Antibody variants against a TfoX/Sxy family protein

The site on this TfoX/Sxy family protein from Alphaproteobacteria mixes small and greasy helical side chains with charged groups and exposed loop backbone. An antibody Fv must cover the nonpolar parts without stranding polar groups that give up their water.

Target: MGTSDSVKILAERVRAIIDKPTVVKRMFGGLTFMLNGNMLCCISTKGLMARVGAAAEADALTRPFATRCLGAGRPMAGFILVDHRGVASDTDLRIWVELALDYVGNLPPKKPKTRKTSPHKPEMTTRTSRKVS

Starting Fv: VH: DVQLQESGPSLVKPSQTLSLTCSVTGDSITDRASSWIRKFPGNRLEYMGFVKNEEEIIYNPSLKSRISITRDTSKNQYYLDLNSVTTEDTATYYCANGALEYWGQGTLVTVSA VL: DIVLTQSPATLSVTPGNSVSLSCRASQSVSKFLHWYQQKSHESPRLLIKYASTLESGIPSRFSGSGSGTDFTLSINSVETEDFGMYFCQQSFSPPTTFGGGTKLEIK

Structures and binding changes alike came from a computational model, and none was measured. Numbering is sequential along each chain and follows no antibody scheme.

Variant 1. Light-chain p.Lys31Arg and p.Ser91Arg lowered predicted affinity. In CDR-L3, Arg91 replaced serine's hydrogen bond to target Asp59 with a salt bridge and also bonded to target Thr62. However, Arg31 only grazed target Asp102, where lysine had packed, and heavy-chain Glu101 lost its salt bridge to target Arg63. The long arginine may have disturbed the surrounding fit.

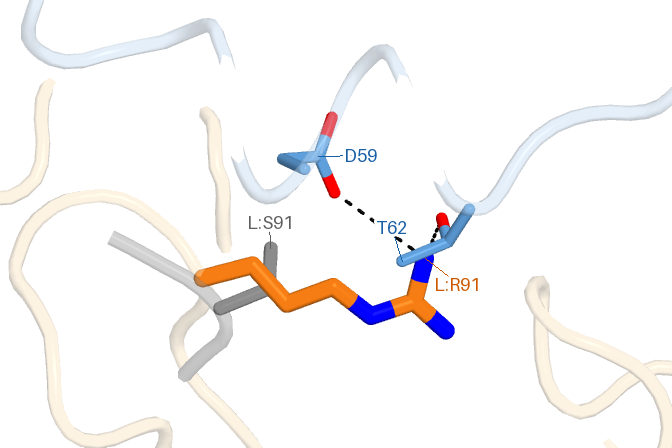
Light-chain p.Ser91Arg by target Asp59 and Thr62, with the old side chain gray, the new one orange and target residues blue. These views use one predicted model apiece and draw its polar contacts as dashes; the discussion ignores those that don't recur across predictions.

Variant 2. Heavy-chain p.Asp31Ser and p.Gly98Tyr, with light-chain p.Lys49Gln, were strongly disfavored by the calculation. Asp31 had contacted target Phe65, Gly98 had brushed target Thr62, and Lys49 had rested on target Ile95. The complex could no longer be modelled reliably. Tyrosine may have crowded CDR-H3, although no edit was isolated.

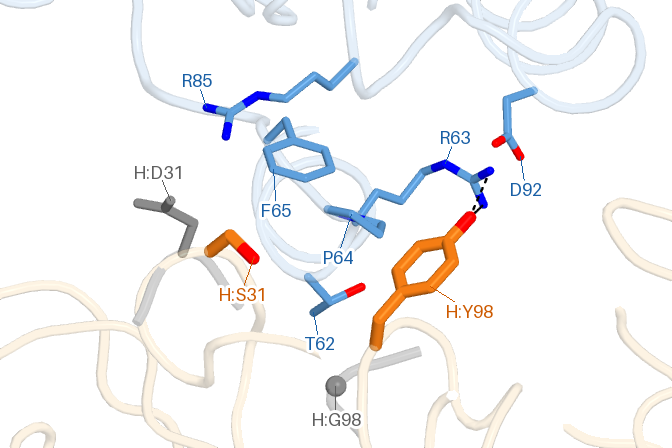
Heavy-chain p.Gly98Tyr and p.Asp31Ser near target Thr62, Arg63, Pro64 and Phe65.

Variant 3. With heavy-chain p.Glu56Asn and light-chain p.Phe32Asn, predicted affinity was essentially unchanged. The CDR-H2 salt bridge to target Arg68 became a hydrogen bond. In CDR-L1, ring packing on target Ala56, Asp59 and Leu99 gave way to a hydrogen bond with Asp59, which perhaps compensated. The starting design remained the baseline.

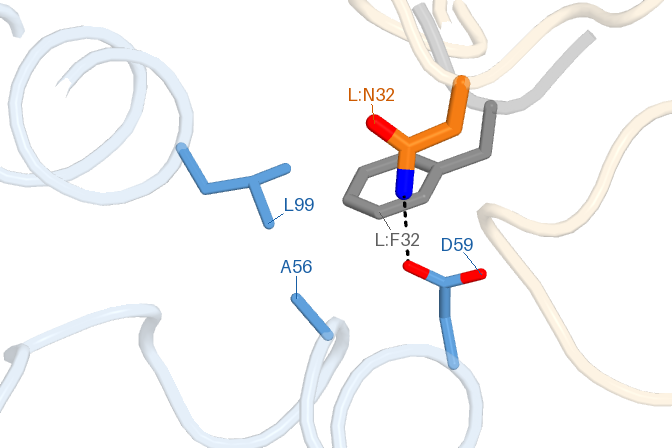
Light-chain p.Phe32Asn beside target Ala56, Asp59 and Leu99.

Variant 4. The modelled interaction got much weaker with light-chain p.Phe32Gly and p.Ser91Asp, and the binding geometry became uncertain. Both original residues had touched target Asp59. Glycine removed the ring without offering a polar substitute, while aspartate replaced a hydrogen-bond donor with a negative charge that probably repelled Asp59.

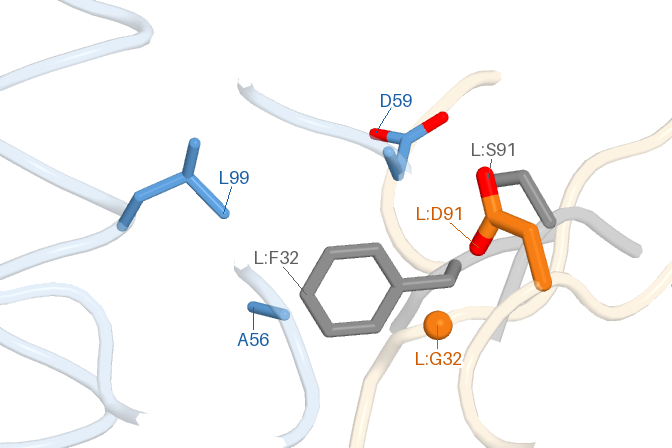
Light-chain p.Ser91Asp and p.Phe32Gly with target Ala56, Asp59 and Leu99.

Variant 5. Heavy-chain p.Ile58Leu, with light-chain p.Ser30Arg and p.Phe92Tyr, raised predicted affinity. Ser30 had lacked a stable contact, whereas Arg30 reached from CDR-L1 to form a salt bridge with target Asp102 and lie against target Tyr103. That was the likeliest source of the gain, since Tyr92 still packed on target Ala55 and Leu58 merely skimmed target Ala58. This became the baseline.

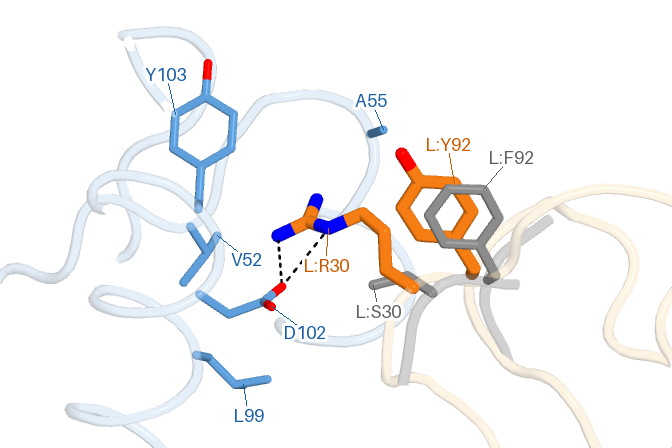
Light-chain p.Ser30Arg and p.Phe92Tyr near target Ala55, Asp102 and Tyr103.

Variant 6. The calculation heavily disfavored heavy-chain p.Ala99Val with light-chain p.Tyr50Trp. In CDR-L2, Tyr50 had hydrogen-bonded to target Asp59 and packed against target Arg63, Ile95 and Leu99, while Ala99 had lightly touched target Thr62 and Arg63. No dependable arrangement emerged for the variant. Losing the hydroxyl or adding bulk at either position could have been responsible.

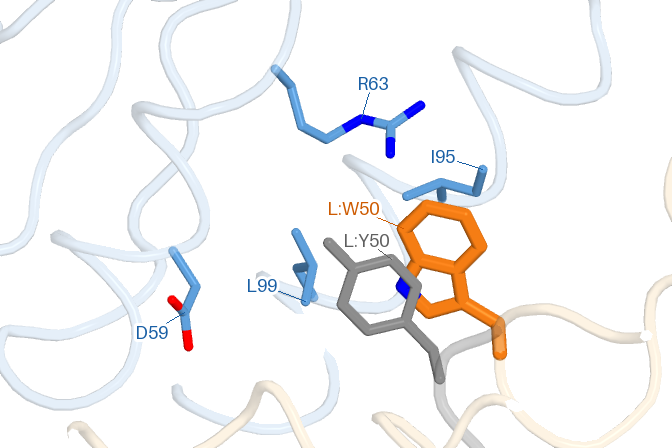
Light-chain p.Tyr50Trp among target Asp59, Arg63, Ile95 and Leu99.

Variant 7. Heavy-chain p.Ser34Trp and light-chain p.Thr96Ser strengthened the modelled interaction and were carried forward. Neither position held a persistent target contact before or after. Elsewhere, heavy-chain Arg32 left target Pro64, and heavy-chain Lys52 lost its bond to the backbone of target Arg63. The contacts did not explain the gain.

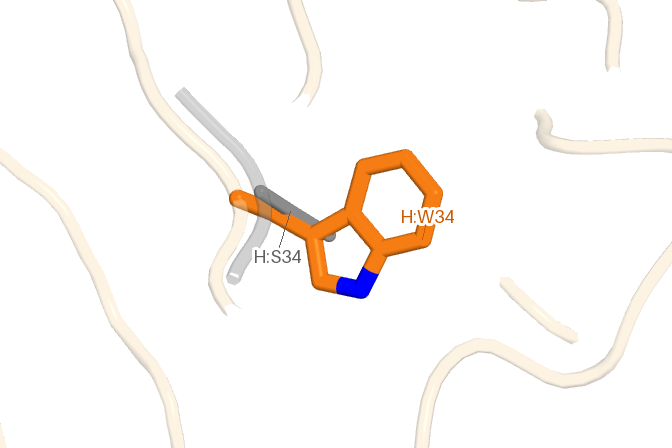
Heavy-chain p.Ser34Trp, with no target residue near enough to be drawn.

Variant 8. Light-chain p.Phe32Tyr alone was favored by the calculation and joined the baseline. The ring kept its packing on target Ala56, Asp59 and Leu99. Heavy-chain Lys52 regained its bond to target Arg63, while light-chain Arg30 left target Tyr103 and moved its backbone bonding from target Val52 and Leu99 to Asp102. The added hydroxyl showed no hydrogen bond to the target, so its benefit may have been indirect.

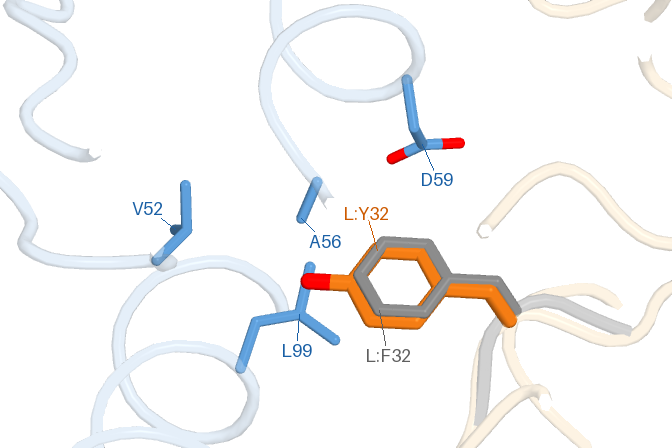
Light-chain p.Phe32Tyr against target Ala56, Asp59 and Leu99.

Variant 9. Predicted affinity was higher with light-chain p.Tyr92Ile and p.Pro94Lys, which set the next baseline. Ile92 covered target Ala55 and Ala56 as tyrosine had, and Lys94, like proline, hardly met the target. Light-chain Thr53 gained packing on target Ile95 and light-chain Arg30 returned to target Val52 and Tyr103, though backbone bonds to target Arg63 and Asp102 were lost. The altered CDR-L3 may have let the light chain settle more closely.

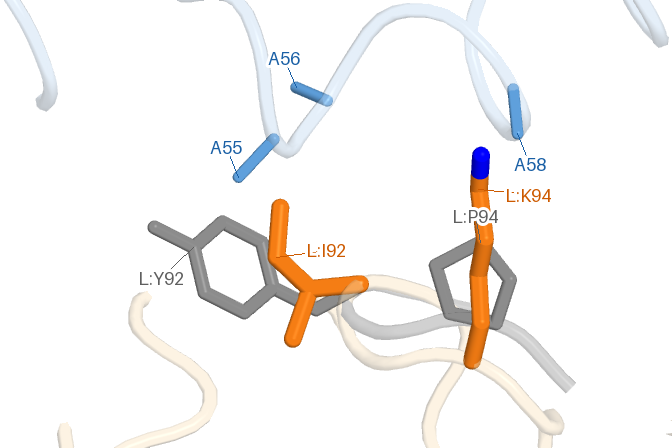
Light-chain p.Tyr92Ile and p.Pro94Lys beside target Ala55, Ala56 and Ala58.

Variant 10. Light-chain p.Thr53Asp and p.Ile92His weakened the modelled interaction. Asp53 gave up threonine's packing on target Ile95 and put a negative charge near target Glu98. His92 touched target Ala55 but no longer Ala56. Repulsion and poorer nonpolar cover plausibly outweighed new packing between light-chain Lys94 and target Ala58.

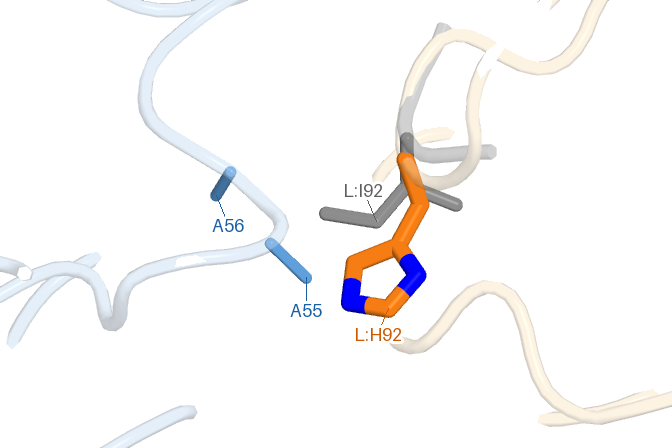
Light-chain p.Ile92His next to target Ala55 and Ala56.

Variant 11. Light-chain p.Tyr32His and p.Tyr50Pro gave far lower predicted affinity. His32 traded ring packing for a hydrogen bond to target Asp59. Pro50 retained only target Ile95, losing tyrosine's bond to Asp59 and its broad packing. Heavy-chain Glu101 and light-chain Lys49 also lost their target contacts. Since asparagine had made a similar trade at position 32 in variant 3, proline was the stronger suspect.

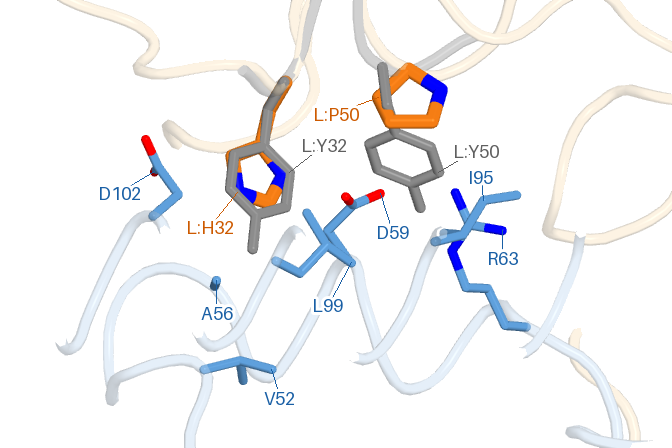
Light-chain p.Tyr50Pro and p.Tyr32His with target Ala56, Asp59, Arg63, Ile95 and Leu99.

Variant 12. Heavy-chain p.Arg32Gln and p.Ala99Gly left the modelled interaction about as strong, and the baseline stood. Gln32 lost arginine's packing on target Phe65, while Gly99 kept alanine's faint contact with target Thr62. Neither original side chain appeared to contribute much.

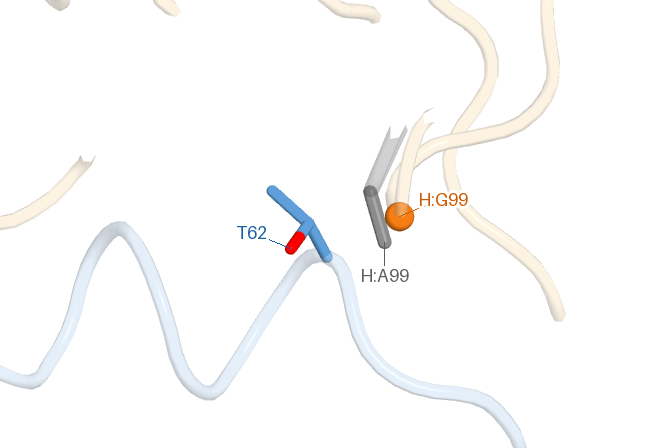
Heavy-chain p.Ala99Gly near target Thr62.

Variant 13. The calculation disfavored heavy-chain p.Glu56Asp, p.Gly98Glu and p.Glu101Gly. The shorter Asp56 kept the salt bridge to target Arg68 but no longer packed on target Leu61. In CDR-H3, Glu98 lost glycine's light touch on target Thr62, and Gly101 gave up the salt bridge to target Arg63. Heavy-chain Leu100 gained packing on target Pro64, evidently too little to compensate.

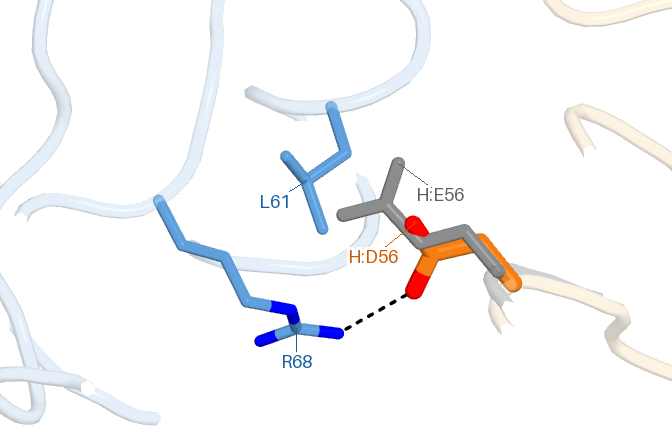
Heavy-chain p.Glu56Asp by target Leu61 and Arg68.

Variant 14. Predicted affinity held roughly level with heavy-chain p.Arg32Asn, p.Glu56Lys and p.Glu101Ser, so the baseline was retained. Asn32 left target Phe65 and just reached Pro64. Lys56 still packed on target Leu61 but placed a positive charge near Arg68, and Ser101 lost the bridge to target Arg63. Both salt bridges therefore seemed dispensable, pointing to Glu98 or the changed packing as the cost in variant 13.

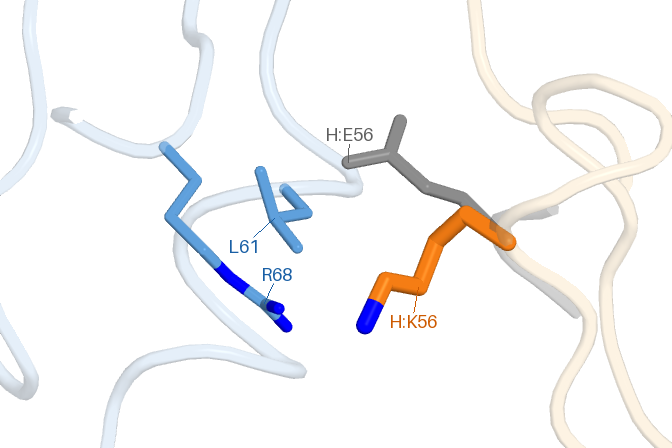
Heavy-chain p.Glu56Lys by target Leu61 and Arg68.

Variant 9 was the best overall, with a confidently modelled interface and much higher predicted affinity than the start. It carried heavy-chain p.Ser34Trp and p.Ile58Leu, and light-chain p.Ser30Arg, p.Phe32Tyr, p.Tyr92Ile, p.Pro94Lys and p.Thr96Ser.

Final Fv: VH: DVQLQESGPSLVKPSQTLSLTCSVTGDSITDRAWSWIRKFPGNRLEYMGFVKNEEEILYNPSLKSRISITRDTSKNQYYLDLNSVTTEDTATYYCANGALEYWGQGTLVTVSA VL: DIVLTQSPATLSVTPGNSVSLSCRASQSVRKYLHWYQQKSHESPRLLIKYASTLESGIPSRFSGSGSGTDFTLSINSVETEDFGMYFCQQSISKPSTFGGGTKLEIK

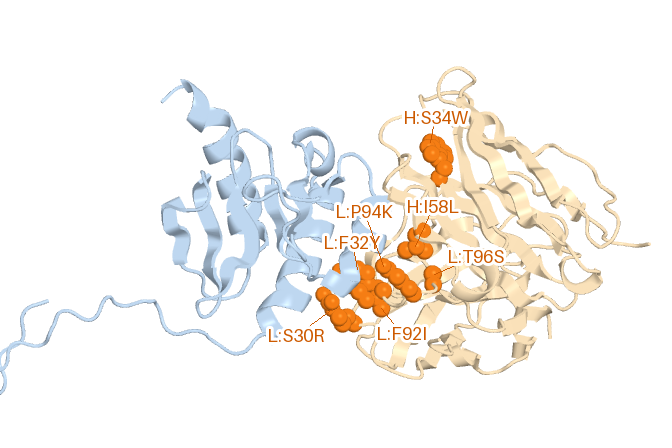
The final complex, with the target pale blue, the binder pale orange and side chains that differ from the start as orange spheres.

The predictions favor a light chain that surrounds target Asp59 with neutral hydrogen-bond donors, Tyr50 and Ser91, while Tyr50 and Tyr32 cover the neighboring nonpolar surface. They also favor light-chain Arg30 reaching target Asp102 and Tyr103, and nonpolar cover for the target alanines from light-chain position 92. Heavy-chain Lys52, which bonds to the backbone of target Leu61 and Ala66, was never varied, and the salt bridges to target Arg63 and Arg68 appear optional. The calculations argue against acids at light-chain positions 53 and 91, replacing light-chain Tyr50, or enlarging heavy-chain Gly98 and Ala99, although each warning rests on edits made in combination.